# Side-chain replacements in a nanobody against a DUF1942 protein

The target is a DUF1942 domain-containing protein from *Gordonia paraffinivorans*.

Target sequence: MATAKAASDPVYVNYEGDWAGYVTLNGASLNSREMTVDVTIQATKGRIPVNPLYFIAKAPDGTTYEYSWTGDSTLHSGELPAGQKTRGTVVLDVAGGPEPNQVIYEGPLGEQLASWTIRWKKAAPKTTPERSAPFGSTGS

Starting nanobody, numbered sequentially rather than by an antibody scheme: EVQLVESGGGVVQPGGSLRLSCVASRIGYLLLAVAWYRQTPGNQRDWLATIGRYGSTKYADSVKGRFTVSRDNAKNTVYLQMNSLRPEDTALYYCRDFRYDYWGQGTLVTVSS

Co-folded model of the target and the binder:
Amino acid sequence: MATAKAASDPVYVNYEGDWAGYVTLNGASLNSREMTVDVTIQATKGRIPVNPLYFIAKAPDGTTYEYSWTGDSTLHSGELPAGQKTRGTVVLDVAGGPEPNQVIYEGPLGEQLASWTIRWKKAAPKTTPERSAPFGSTGS
Amino acid sequence: EVQLVESGGGVVQPGGSLRLSCVASRIGYLLLAVAWYRQTPGNQRDWLATIGRYGSTKYADSVKGRFTVSRDNAKNTVYLQMNSLRPEDTALYYCRDFRYDYWGQGTLVTVSS
Repeated sequence: MATAKAASDPVYVNYEGDWAGYVTLNGASLNSREMTVDVTIQATKGRIPVNPLYFIAKAPDGTTYEYSWTGDSTLHSGELPAGQKTRGTVVLDVAGGPEPNQVIYEGPLGEQLASWTIRWKKAAPKTTPERSAPFGSTGS
Repeated sequence: EVQLVESGGGVVQPGGSLRLSCVASRIGYLLLAVAWYRQTPGNQRDWLATIGRYGSTKYADSVKGRFTVSRDNAKNTVYLQMNSLRPEDTALYYCRDFRYDYWGQGTLVTVSS
């Protein structure tokens, strides 16, 4: 089991002047079957057609991973009007494939609108003494 | 407004095969990801198979090994190949495009004993 702590800066996205906003990759986790990405989408212009199917992952060898049809994604599809935001998870099916290192947010025709490089960290052994909750970025 | 159109249904004997097609009614509307469902009277629609934009597939256990979903993006068409059909496969078959919650009117498959 691996996780990526990503308090990444929001990425500006503009789709042909029709809609615009910011997408934040809040974090990700990976096991042998599933990759889960936690995203926030904030609309600033028009209506963003939110759809978890617009998120994919890739491995260094070019293998592409898509939405898991049996996973428990929480990002709901729908139109997001300017001034609103939504947060949820997208579960991608990575079973049997090489480790992904990239998340891509695509437009409706497969255009790459944003991407993030992922560095995985392994969880500490369970018997390791605990300390504090994960520190998030508080100054971003 | 977009409607999906299923075709290829009909009457077939047990053990037979059928190939269903799913297209969009509007020229220029590109299918995103498509799932097939079936429904018998008085029951909810049962998910059967899904094909993603990049060709990934998933199947319900009840049809795995007998049904194959595929797509031809040049024709903007998704197919469901159904082999080794059984009487319990008798149902109205629907496709759904996940860009929005669009469904078709369905195509009837009857497997007569």

All structures here are modeled, and every binding effect is a prediction rather than a measurement.

## Threonine 50 to isoleucine, phenylalanine 98 to lysine

Together, these replacements appear to impair predicted binding severely. In the starting binder, Thr50 and Phe98 both rest against target Trp69, and Phe98 also meets target Leu53. A charged lysine may suit this nonpolar patch poorly, but the candidate has no reliable pose, and the two effects cannot be separated.

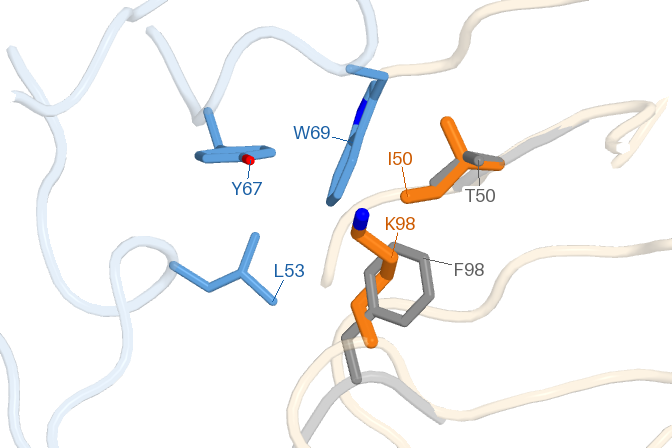
Phenylalanine 98 to lysine and threonine 50 to isoleucine are overlaid on the earlier pose, with old side chains gray, new ones orange and target Leu53, Tyr67 and Trp69 blue. Throughout, dashed lines are the polar contacts of just the one model drawn; the discussion ignores those that don't recur across predictions.

## Serine 56 to arginine, arginine 99 to lysine

This pair is predicted to be highly detrimental to binding relative to the running best, still the starting design. Binder Ser56 hydrogen-bonds to target Glu66, while binder Arg99 only grazes the target. A long arginine might disturb the serine's close fit, although the new complex is too uncertain to show this.

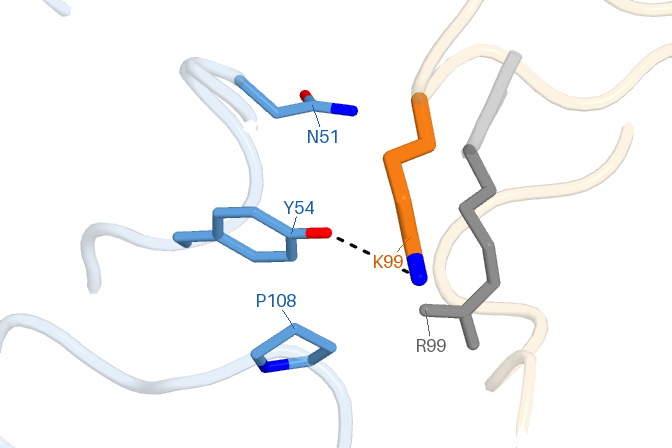
Arginine 99 to lysine is shown beside target Asn51, Tyr54 and Pro108.

## Arginine 53 to serine, lysine 58 to arginine

Against the target, this candidate is predicted to perform far worse than the running best. Beforehand, binder Arg53 forms a salt bridge with target Glu106, and binder Lys58 forms another with target Asp93. No dependable pose emerges. Position 58 keeps its charge, so the charge lost at 53 is a plausible cause.

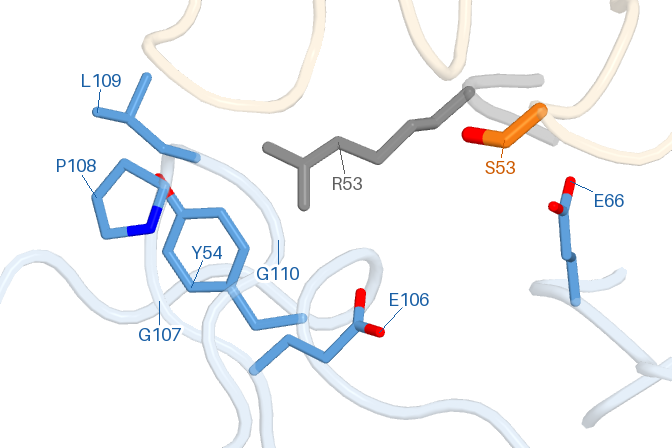
Arginine 53 to serine is shown near target Glu66, Glu106 and Pro108.

## Glycine 52 to glutamate, tyrosine 54 to tryptophan, lysine 58 to proline

Per the model, binding after these replacements moves sharply downward from the running best. Binder Gly52 originally lies near target Glu66, binder Tyr54 covers target Ile56 and Thr64, and binder Lys58 leans on target Trp69. The candidate cannot be placed reliably; charge repulsion, added bulk and a proline-constrained backbone are all possible reasons.

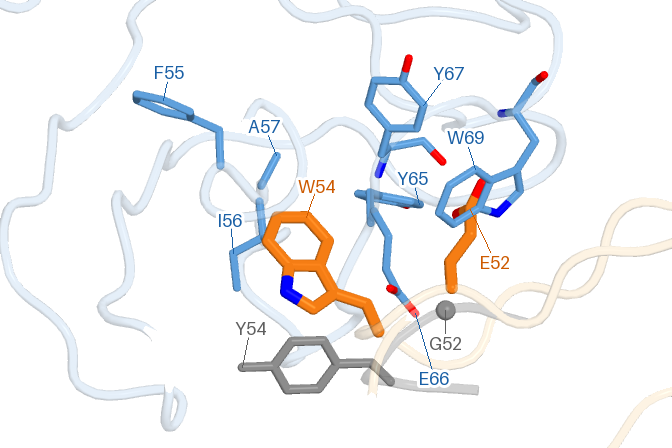
Tyrosine 54 to tryptophan and glycine 52 to glutamate are overlaid on the earlier pose near target Ile56, Glu66 and Trp69.

## Lysine 58 to asparagine, phenylalanine 98 to methionine, tyrosine 100 to glutamine

These replacements appear to improve predicted binding greatly. Binder Asn58 stays against target Trp69 but gives up the salt bridge to Asp93. Binder Met98 keeps the backbone hydrogen bond to target Asn51 without the former ring's packing on Leu53 and Trp69. Binder Gln100 settles against target Pro108, whereas the tyrosine hardly reached the target.

Elsewhere, binder Leu32 and Ala33 ease away from target Leu53, binder Tyr29 and Leu32 meet target Leu109, and binder Arg99 gains a hydrogen bond to the target's Leu53 backbone. This rearrangement may underlie the gain, though no single replacement can be credited. All three carry forward in the new running best.

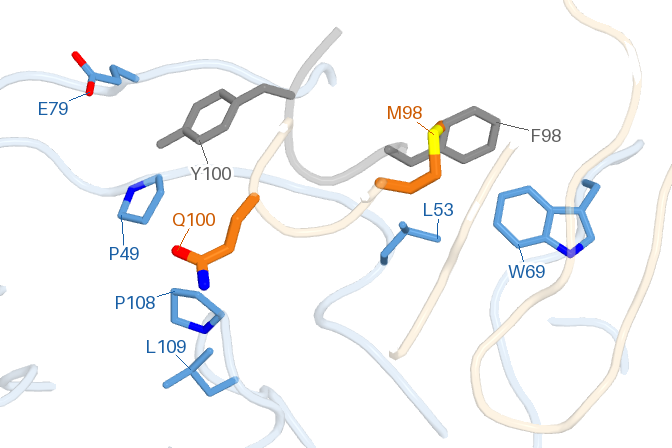
Phenylalanine 98 to methionine and tyrosine 100 to glutamine are shown with target Leu53, Trp69, Pro108 and Leu109.

## Arginine 53 to serine, serine 56 to tyrosine

Relative to the new running best, this pair is expected to be strongly detrimental to binding. Both binder positions keep their backbone hydrogen bonds to target Glu66. However, Ser53 lacks the salt bridge to target Glu106, and Tyr56 loses the serine's other hydrogen bonds to target Glu66 and Trp69. New packing against target Asp93 apparently fails to offset these polar losses.

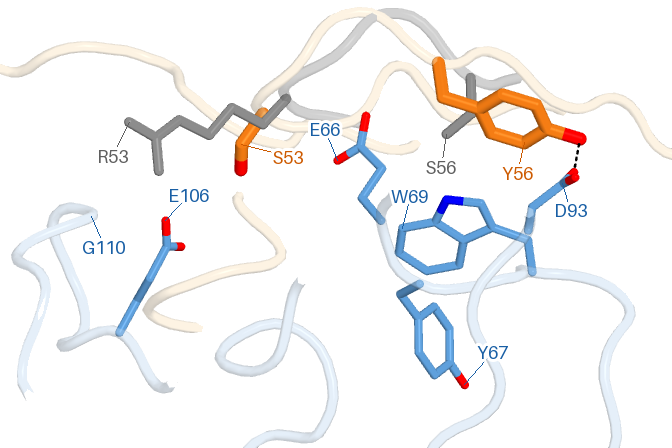
Serine 56 to tyrosine and arginine 53 to serine are shown with target Glu66, Trp69, Asp93 and Glu106.

## Leucine 32 to asparagine, threonine 50 to leucine

In the predictions, this candidate performs much worse against the target than the running best and has no trustworthy pose. Binder Leu32 previously contacts target Leu109, a hydrophobic pairing that polar asparagine would probably weaken. At binder position 50, leucine may be too large for the threonine's place beside target Trp69.

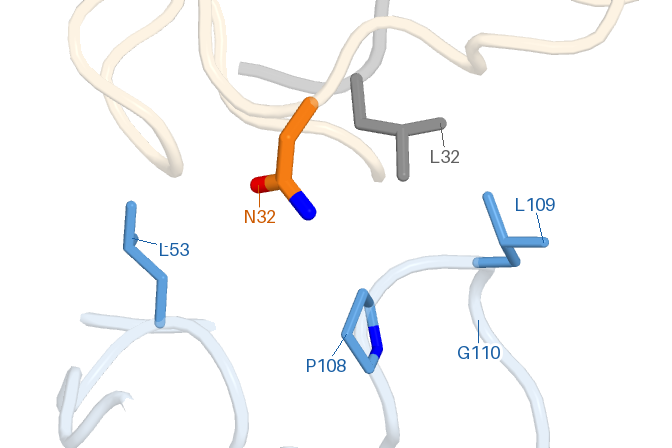
Leucine 32 to asparagine is shown near target Leu53, Pro108 and Leu109.

## Threonine 57 to proline, methionine 98 to glycine, arginine 99 to leucine

Modeled binding after these replacements falls far below the running best. There, binder Arg99 forms a salt bridge with target Glu106 and hydrogen-bonds to the target backbone at Leu53, Gly107 and Pro108. Leucine's side chain can do neither, and in a shifted pose it lies against target Pro52, Leu53, Tyr67 and Trp69. Binder Gly98 retains its backbone bond, and Pro57 makes no lasting contact. The lost polar network is a likely contributor.

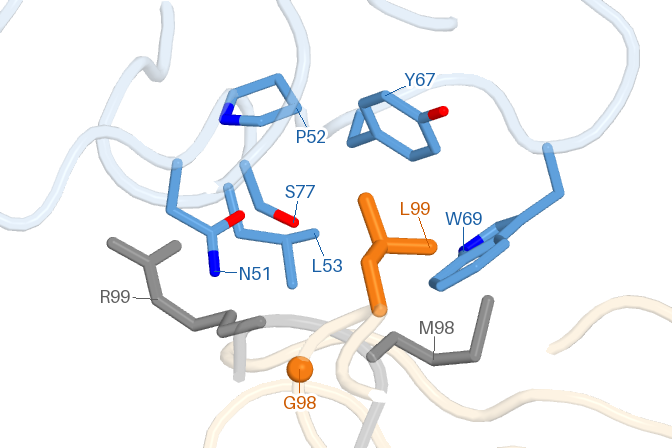
Arginine 99 to leucine and methionine 98 to glycine are shown near target Asn51, Leu53 and Trp69, with the old binder overlaid on the new pose.

## Alanine 33 to arginine, glycine 52 to asparagine, arginine 99 to glutamine

This combination appears to weaken predicted binding greatly, leaving the pose unresolved. Binder Ala33 and Gly52 only brush the target in the running best, but larger residues may not fit there. Neutral glutamine at binder position 99 also cannot retain the salt bridge to target Glu106.

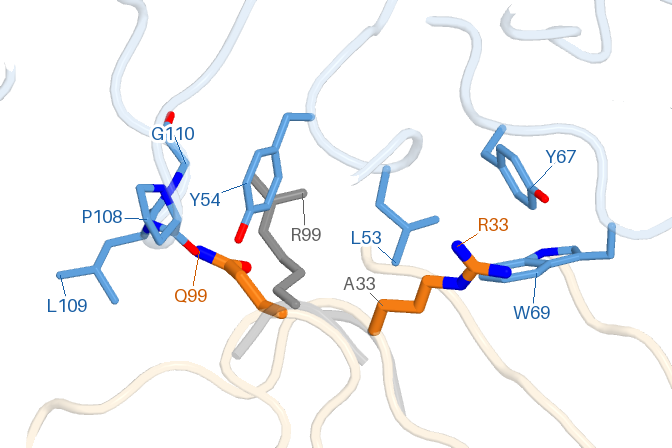
Arginine 99 to glutamine and alanine 33 to arginine are overlaid on the earlier pose near target Leu53, Tyr54, Trp69 and Pro108.

## Isoleucine 51 to leucine, glycine 52 to asparagine, arginine 53 to leucine

These replacements are predicted to be very detrimental to binding relative to the running best. Binder Ile51 and Gly52 have only marginal contacts beforehand, whereas Arg53 pairs with target Glu106. Removing that charge or the glycine's backbone freedom could unsettle the binder's CDR2 loop, but no reliable structure distinguishes these explanations.

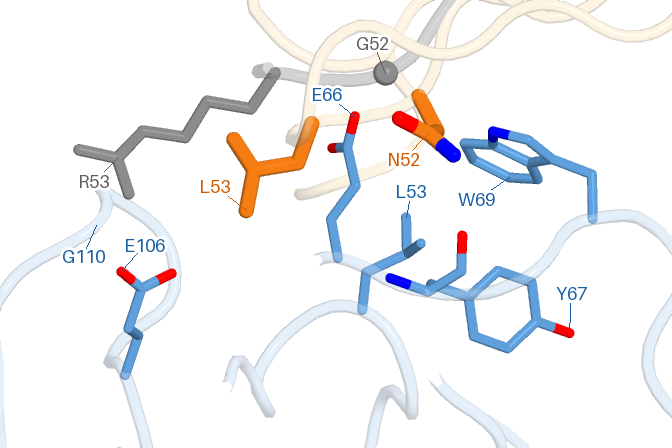
Arginine 53 to leucine and glycine 52 to asparagine are overlaid on the earlier pose near target Glu66, Trp69 and Glu106.

## Methionine 98 to phenylalanine, arginine 99 to glutamate

Against the target, this candidate's computed performance is far worse than that of the running best. The binder's restored Phe98 meets target Trp69, but Glu99 makes only a hydrogen bond to target Tyr54 in place of the arginine's network. Binder Tyr29, Leu32 and Gln100 also lose their packing on target Leu109 and Pro108. Reversing the charge that paired with target Glu106 is probably unfavorable.

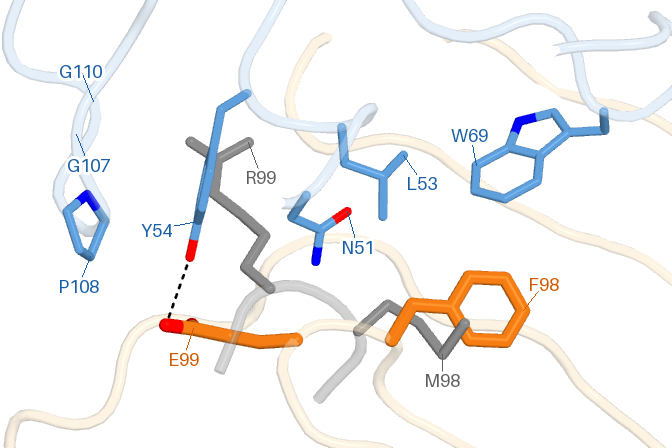
Arginine 99 to glutamate and methionine 98 to phenylalanine are shown with target Asn51, Tyr54, Trp69 and Pro108.

## Leucine 32 to isoleucine, serine 56 to aspartate

Per the model, binding after this pair drops steeply from the running best, and no credible pose remains. Aspartate puts a negative charge where binder Ser56 hydrogen-bonds to target Glu66, which suggests repulsion. Isoleucine's different branching may also disturb the fit of binder position 32 against target Leu109.

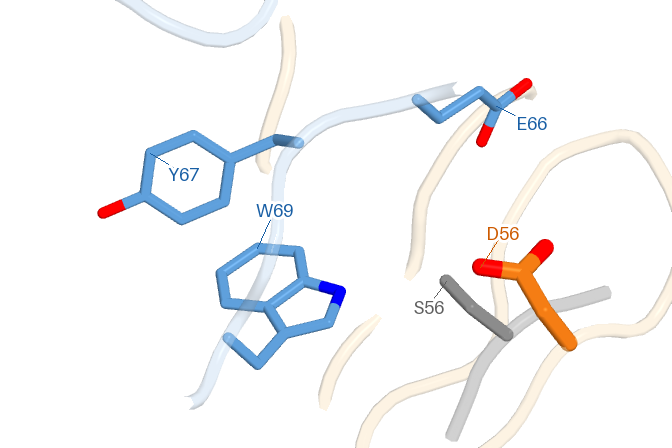
Serine 56 to aspartate is shown beside target Glu66, Tyr67 and Trp69.

## Leucine 32 to asparagine, arginine 53 to leucine, serine 56 to arginine

These replacements appear to impair modeled binding severely. They remove the binder side chains that pack against target Leu109, pair with Glu106 and hydrogen-bond to Glu66, respectively. The losses may add up, though the candidate's placement is too uncertain to assign new contacts.

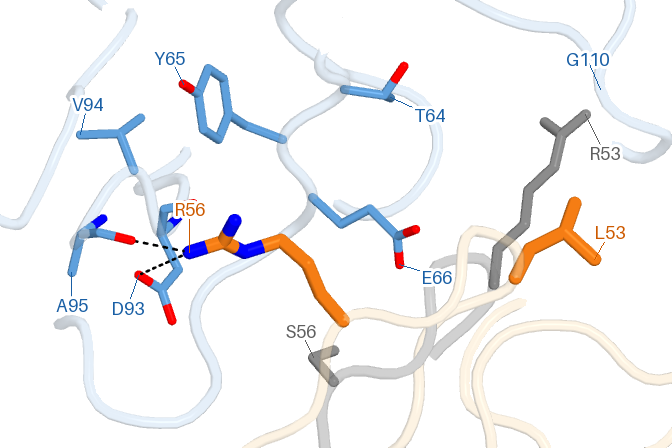
Serine 56 to arginine and arginine 53 to leucine are shown near target Thr64, Glu66 and Asp93.

## Threonine 50 to arginine, glycine 52 to arginine, tyrosine 54 to phenylalanine

Relative to the running best, this set is expected to be highly detrimental to binding. Phenylalanine preserves the ring that binder Tyr54 lays against target Ile56, Thr64 and Glu66. The arginines, however, replace small binder residues near target Trp69. Crowding is a reasonable inference, with no dependable pose to confirm it.

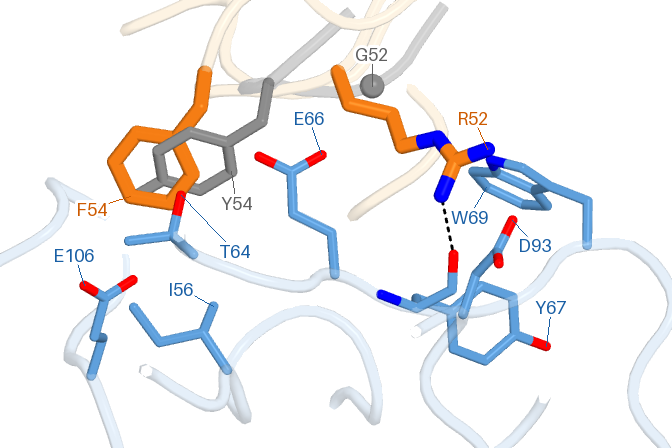
Tyrosine 54 to phenylalanine and glycine 52 to arginine are shown with target Ile56, Thr64, Glu66 and Trp69.

## Methionine 98 to glycine, glutamine 100 to phenylalanine

This candidate is predicted to perform far worse against the target than the running best. Binder Gly98 keeps its backbone hydrogen bond to target Asn51, but neighboring Arg99 loses its own. Binder Phe100 fails to hold target Pro108, and binder Leu30 takes over from Tyr29 and Leu32 at target Leu109. Added flexibility at 98 or bulk at 100 may unseat the binder's CDR3 loop.

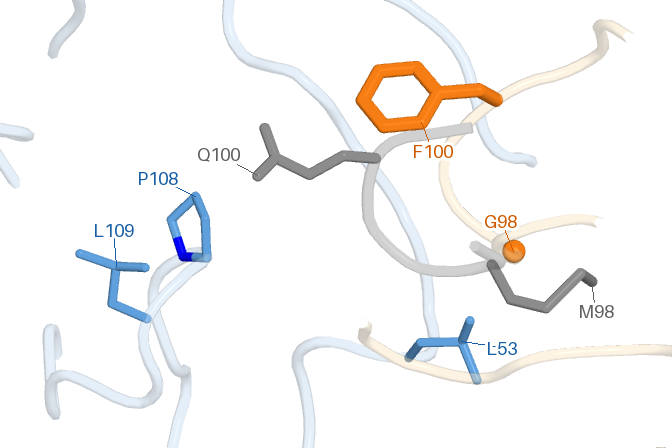
Methionine 98 to glycine and glutamine 100 to phenylalanine are shown near target Leu53, Pro108 and Leu109.

## Serine 56 to arginine, arginine 99 to glycine

Computed binding after these replacements moves downward relative to the running best. Binder Arg56 keeps the backbone bond to target Glu66 and adds a salt bridge to Asp93, so arginine can be accommodated here. Binder Gly99 retains only a backbone bond to target Asn51. The new salt bridge may compensate only partly for the contacts lost with Arg99.

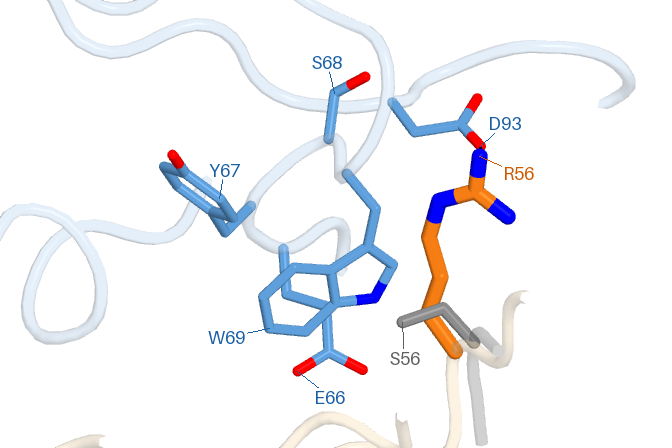
Serine 56 to arginine is shown with target Glu66, Trp69 and Asp93.

## Isoleucine 51 to valine, tyrosine 54 to valine

This pair appears to improve predicted binding over the running best. Binder Val54 no longer reaches target Ile56 but still packs against Thr64 and Glu66 and keeps the backbone bond to Glu66. Binder Val51 has no persistent target contact, while Arg53 gains packing against target Glu66. Smaller side chains may let the loop sit more snugly, although the contacts do not clearly explain the gain. Both replacements carry forward.

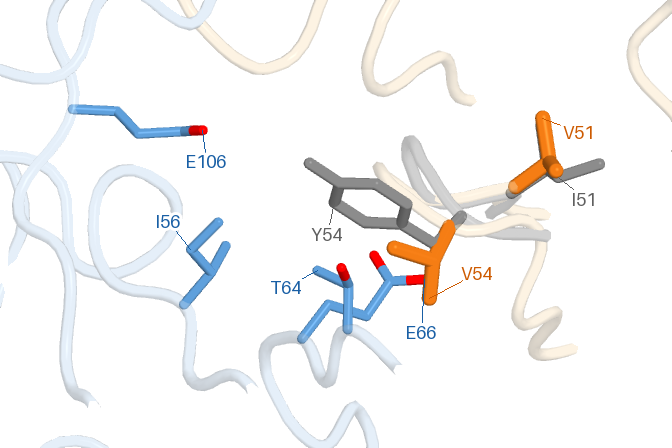
Tyrosine 54 to valine and isoleucine 51 to valine are shown with target Ile56, Thr64, Glu66 and Glu106.

## The final design and what the predictions favor

The best design overall combines isoleucine 51 to valine, tyrosine 54 to valine, lysine 58 to asparagine, phenylalanine 98 to methionine and tyrosine 100 to glutamine. Its predicted binding is far better than that of the starting nanobody, and its interface is modeled with confidence.

Final sequence: EVQLVESGGGVVQPGGSLRLSCVASRIGYLLLAVAWYRQTPGNQRDWLATVGRVGSTNYADSVKGRFTVSRDNAKNTVYLQMNSLRPEDTALYYCRDMRQDYWGQGTLVTVSS

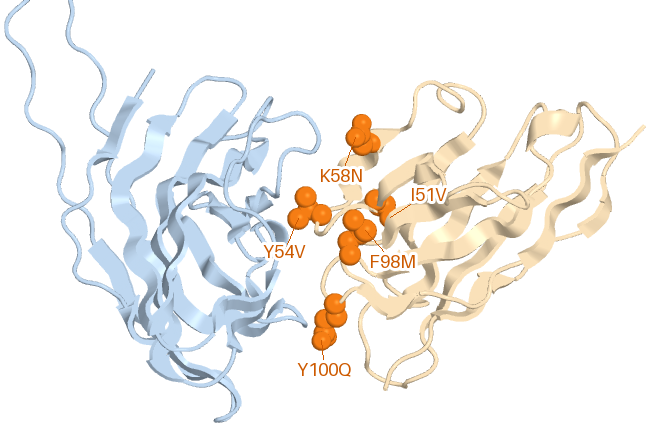
The final complex is shown with the target pale blue, the binder pale orange and side chains that differ from the start as orange spheres.

The predictions favor arginines at binder positions 53 and 99, both paired with target Glu106, with Arg99 also hydrogen-bonding to the target backbone. Binder residues 53 to 56 hold target Glu66 through backbone hydrogen bonds, supported by a small hydroxyl side chain at 56. A compact valine suffices at binder position 54, at least alongside Val51.

Around this polar center, the favored binder places hydrophobic Tyr29 and Leu32 on target Leu109, and modest, uncharged Thr50 and Asn58 on target Trp69. Its Met98 bonds through the backbone to target Asn51, and its Gln100 rests on target Pro108; neither needs an aromatic ring.

The predictions disfavor candidates that remove either arginine, enlarge binder Thr50 or Gly52, replace Leu32, put glycine at 98, or introduce acidic residues at 52, 56 or 99. Because every candidate combines replacements, these preferences for individual positions remain inferences.